The surface that this nanobody covers on its target, a DUF1934 domain-containing protein, is built mostly from beta strands, with loops at the rim. Aromatic and aliphatic side chains form a greasy patch, bordered by several acidic residues and an arginine.

Target sequence: MKIRMRNTIQFDEQLEVIDQLYDVEVHEKGDYSYLLFYNEEKEKVVIKFHGQELVMSRFSNPKTIMRFLKDSDSLAYIPTPMGMQEFIIQTNRYQVDGQKIELDYQLQNQEGHPFASYQLEITWG

Starting nanobody: QVQLQESGGGLVQAGGSLRLSCAASGTIRSAFYIGWYRQAPGKERELVASILFREIINYADSVKGRFTISRDNAKNTVYLQMNSLKPEDTAVYYCAVSFTGDILSYEKHLYWGQGTQVTVSS

Predicted complex (target, then binder):
């Protein structure tokens, strides 16, 4: 079973597309679905989601966490060489339809100023 | 491929100033991440100053208030202004850039310069 993660990144007039394919395990527990895979660095990645929320955790050292909420802002915790960085996530679109997730979001600094936009499509099967 | 070349290092007395430059063979305007790193003898390379997405500027605590990172897109150059230099600042200084906007992996796709030596005497 494969997961495909296609992320279109927009910054100023620049456009970058990152398209990645991994082996995935799919689990259901309670109201949540789980997508488990290993990235190119062999780090475990867990996507935990339902129709209103998606949490992506990368088990790096320290751990990366990005939380997406359909109707409100949320937080990303991302390790950097200067320590953990906290960014505001504004989710502009979150749709789950069968084995497809469409997630459009912006990252903002702590003053709420957006600096990067992402269109992420996740498919599995 | 992008090539980076540092310059502006040298010998300076404590309390003095140096301005490091990093010239890029590709356009620095497209860089999502720009960092200055240093490595002293017998120590691991450490990040000194960085710009992420042109807006997020960070400094190591040891240089905060003394060093300033900047860039000049017209000259395709990145700078590190180093003021009030101390003997502890003695190191080889490297510039690094990333051209990916992937917030999760930009640090893993760095282009590095050759390094420039900074020596601060007492």

All structures and binding outcomes here come from computation, not from experiment. Residues are numbered sequentially along each chain, not by an antibody scheme.

The first round puts histidine in place of Thr100, in the binder's CDR3, and is predicted to be severely damaging. The threonine donates or accepts a hydrogen bond at the target's Glu16. With histidine, the complex cannot be modelled reliably, so we can only suspect that the ring is too bulky.

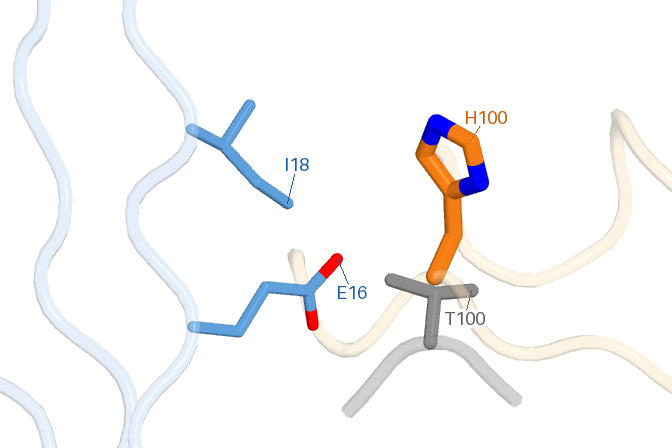
Histidine in place of Thr100 near target Glu16 and Ile18, with the old side chain gray, the new one orange and target residues blue. Throughout, dashed lines are the polar contacts of just the one model drawn; the text counts only contacts that most of the models share.

Threonine in place of Asp102, also in CDR3, is inferior by the score. Both side chains rest against target Ile18, so the local contact does not explain the decline. Farther off, the binder's Phe53 loses target Phe11 and Ala116 while gaining Phe87, which suggests a small shift in how the binder sits.

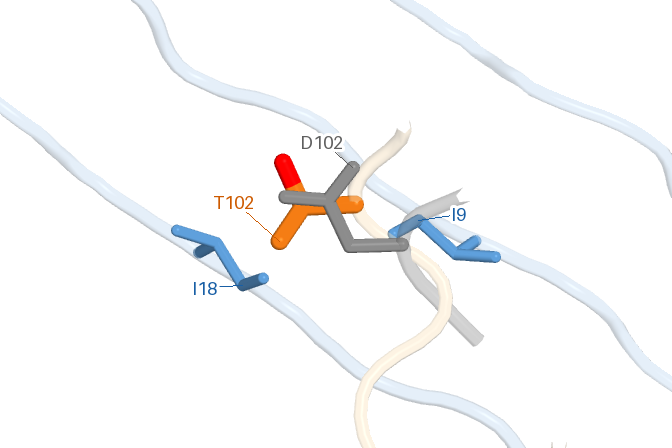
Threonine in place of Asp102, with target Ile9 and Ile18.

Valine in place of Phe32, in CDR1, is predicted to stabilize the complex. The phenylalanine lies against target Phe11 and Gln14, whereas valine touches only Phe11. The binder's Ser30 now settles against Gln14 with an added hydrogen bond, so the smaller residue may make room for its neighbor. This becomes the best design so far.

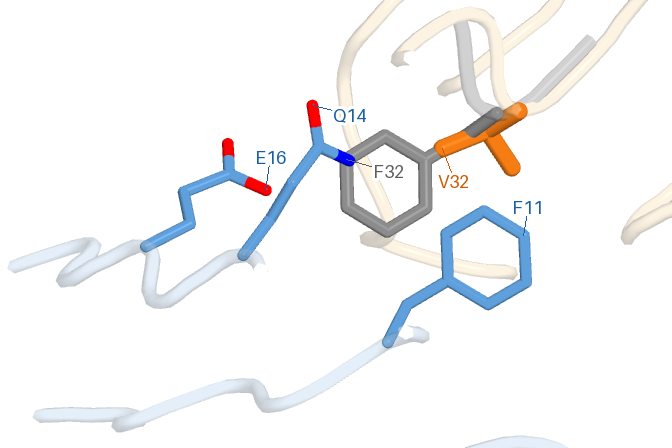
Valine in place of Phe32, with target Phe11, Gln14 and Glu16.

The next round combines valine in place of Ile56, isoleucine in place of Tyr59 and leucine in place of Phe99. The combination is superior by the score, and all three mutations are carried forward. In CDR2, residue 56 keeps target Phe87 and trades Phe115 for Gln85, while the binder's Leu52 and Phe53 also reach Phe87. Residues 59 and 99 only graze target Met82 and Glu16, respectively, before and after. This round alone cannot assign the credit.

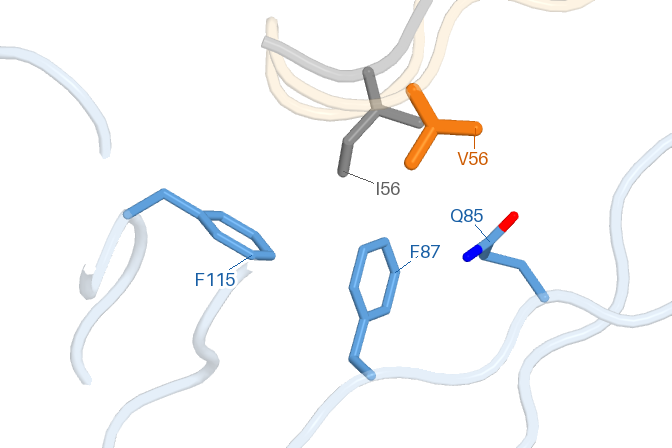
Valine in place of Ile56, with target Gln85, Phe87 and Phe115.

Threonine in place of Leu104, in CDR3, is predicted to diminish binding. The backbone hydrogen bond to target Arg58 survives, but leucine's packing against Met56 and Arg58 gives way to a contact with Thr64. A shorter, more polar side chain probably covers this spot less well. Leucine stays.

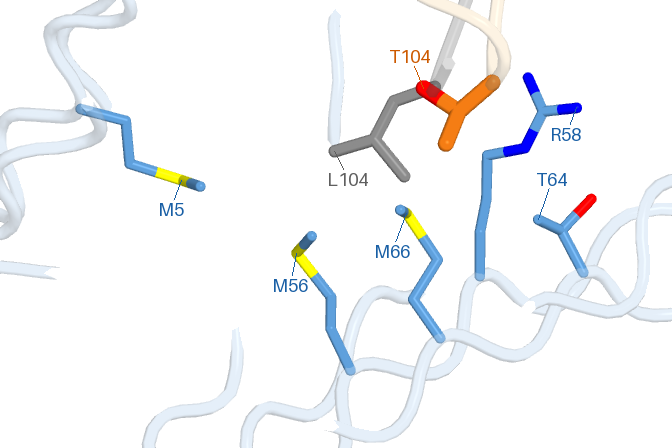
Threonine in place of Leu104, with target Met56, Arg58, Thr64 and Met66.

Isoleucine in place of Val56, a return to the starting residue, is predicted to be harmful. It touches target Phe87 but not Gln85, and the binder's Phe53 loses its own contact with Phe87. This isolates one of the three earlier mutations: valine is preferred here, perhaps because one carbon fewer lets CDR2 close around the target's ring.

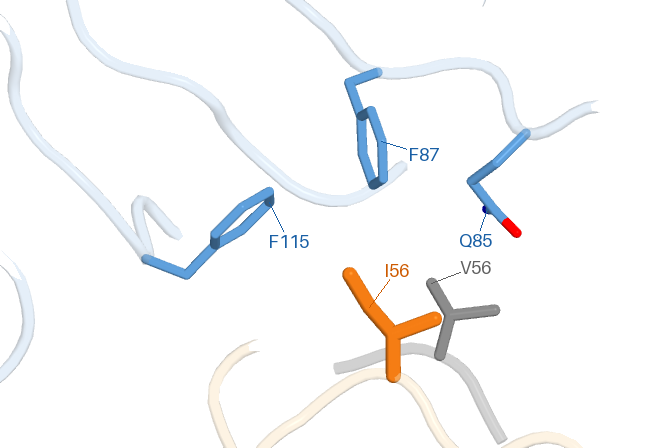
Isoleucine in place of Val56, with target Gln85, Phe87 and Phe115.

With glutamate in place of Thr100, the design is far inferior by the score. The hydrogen bond to target Glu16 disappears, and the binder's Ile103 loses contact with Tyr118. The longer side chain may disturb the loop, and setting one carboxylate near another likely adds repulsion.

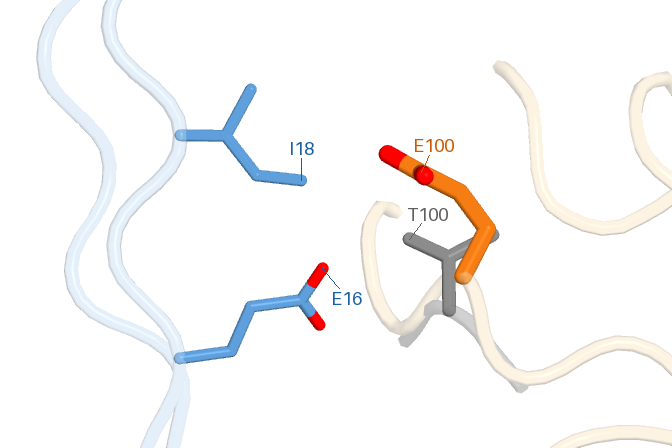
Glutamate in place of Thr100, with target Glu16 and Ile18.

Tyrosine in place of Lys108, in CDR3, is predicted to destabilize the complex greatly. The lysine forms a salt bridge with target Glu43, although it also lies near the positive Arg58. The tyrosine variant yields no trustworthy arrangement to inspect. Losing the bridge, or adding a rigid ring, plausibly costs more than relieving the like charges gains.

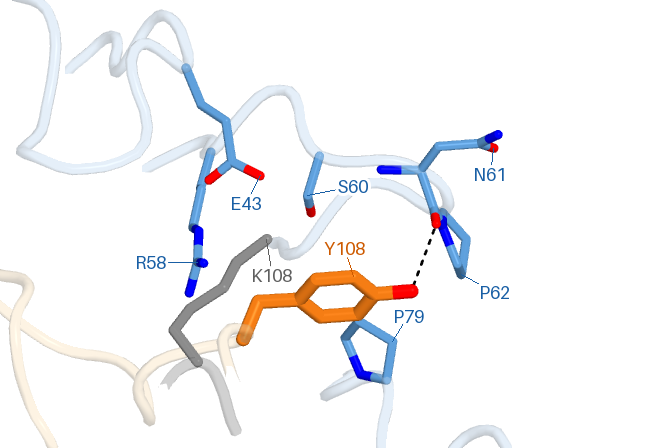
Tyrosine in place of Lys108, with target residues including Glu43, Arg58 and Pro79.

Leucine in place of Arg54, glycine in place of Thr100 and arginine in place of Tyr106 are tried together and are predicted to be highly damaging. In the best design so far, Arg54 in CDR2 leans on target Phe11 and pairs with Asp12, and Thr100 bonds to Glu16. Tyr106 in CDR3 covers target Ile78 and hydrogen-bonds to the backbone of Pro79. The variant's placement is too uncertain to read, and no single mutation can be blamed.

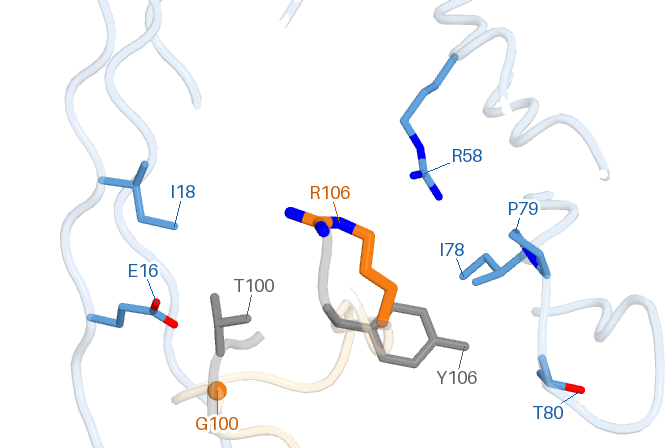
Arginine in place of Tyr106 and glycine in place of Thr100, laid onto the earlier design's pose, with target Glu16, Ile18, Ile78 and Pro79.

Alanine in place of Ile103, in CDR3, is predicted to diminish binding sharply. The isoleucine sits among target Met66, Ile78, Leu107 and Tyr118, and alanine reaches only the first two. A methyl group probably leaves this hydrophobic pocket underfilled.

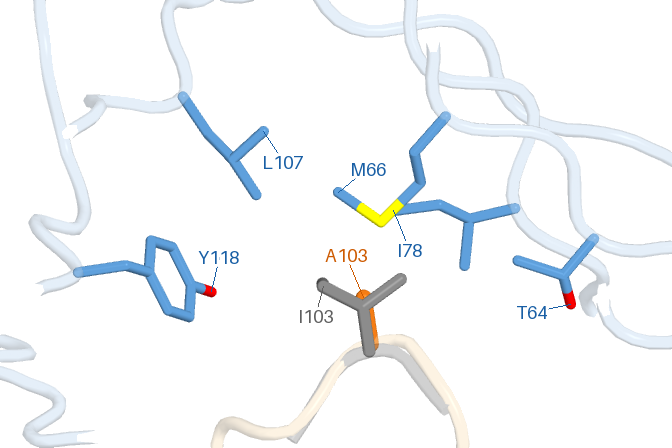
Alanine in place of Ile103, with target Met66, Ile78, Leu107 and Tyr118.

Histidine in place of Thr100, now on the best design so far, is predicted to be very harmful. This time there are contacts to examine: histidine keeps a hydrogen bond to target Glu16 and touches Ile18. However, the binder's Asp102 loses Ile18 and Ile103 loses Tyr118. The hydrogen bond alone is apparently not enough if the larger residue displaces its neighbors.

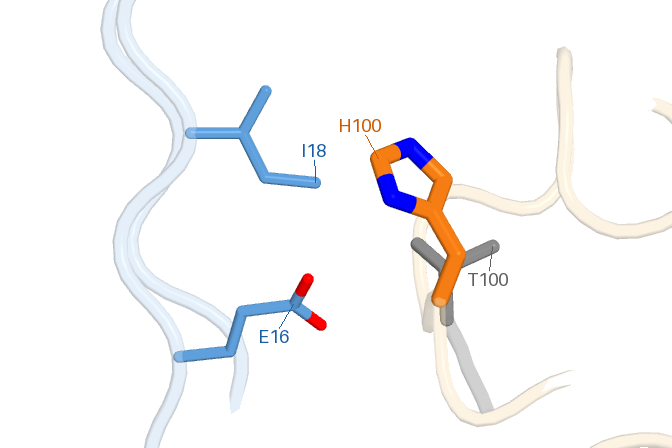
Histidine in place of Thr100, with target Glu16 and Ile18.

Isoleucine in place of Arg54 proves far inferior by the score. It still lies against target Phe11 but cannot form a salt bridge with Asp12. That points to the charge pair as an important part of this position's contribution.

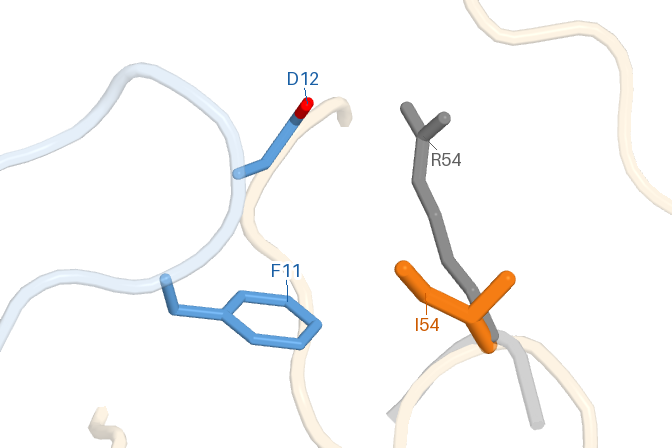
Isoleucine in place of Arg54, with target Phe11 and Asp12.

Lysine in place of Arg54 is predicted to boost binding, and it is kept. Like arginine, it lays a hydrocarbon stem on target Phe11 and offers a positive tip to Asp12. The binder's Leu52 gains a contact with Gln85, but the contacts otherwise say little about why lysine has the edge.

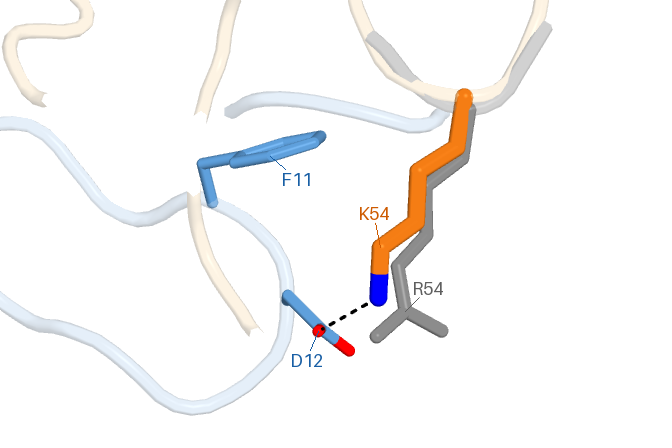
Lysine in place of Arg54, with target Phe11 and Asp12.

Arginine in place of Thr100 is predicted to be strongly destabilizing. It touches target Ile18 and reaches Glu40 to form a salt bridge, but gives up the hydrogen bond to Glu16. Since larger residues fare badly here whether positive, negative or neutral, size and fit seem to matter more than charge.

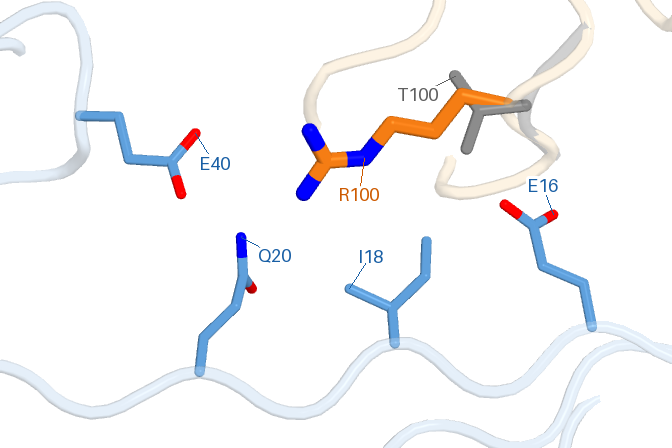
Arginine in place of Thr100, with target Glu16, Ile18, Gln20 and Glu40.

Tyrosine in place of Ile103 is predicted to do great harm. It keeps isoleucine's partners and adds packing and a hydrogen bond with target Tyr105. Nearby, however, the binder's Leu104 loses Met56, and Glu107 loses its salt bridge to Arg58. The ring probably overfills the pocket and pushes the loop aside, a reminder that extra contacts at one residue can come at a cost to others.

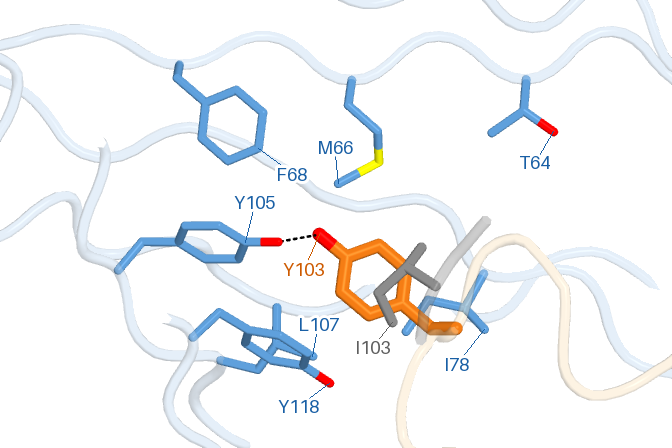
Tyrosine in place of Ile103, with target Met66, Ile78, Tyr105, Leu107 and Tyr118.

The best design overall carries valine in place of Phe32, lysine in place of Arg54, valine in place of Ile56, isoleucine in place of Tyr59 and leucine in place of Phe99. It is far superior to the start by the score, and its interface is modelled with confidence.

Final nanobody: QVQLQESGGGLVQAGGSLRLSCAASGTIRSAVYIGWYRQAPGKERELVASILFKEVINIADSVKGRFTISRDNAKNTVYLQMNSLKPEDTAVYYCAVSLTGDILSYEKHLYWGQGTQVTVSS

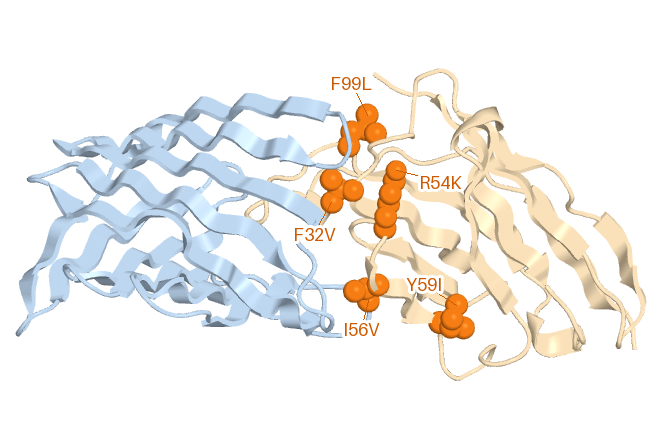
The final complex, with the target pale blue, the binder pale orange and side chains that differ from the start as orange spheres.

For this target, the predictions favor a closely fitted CDR3. Binder position 103 needs a medium-sized hydrophobic residue such as isoleucine for the pocket of target Met66, Ile78, Leu107 and Tyr118, with leucine at 104 covering Met56 and Arg58. Position 100 is best left as a compact threonine bonded to target Glu16, and aspartate is preferred to threonine at 102.

At the rim, the predictions favor positive residues facing the target's acids: lysine at binder position 54 for Asp12 and at 108 for Glu43. Valine suits positions 32 and 56, beside target Phe11 and Phe87, the rings that the binder's Phe53 also contacts. The changes to avoid are enlarging residue 100, underfilling or overfilling the pocket at 103, and removing either of those positive charges.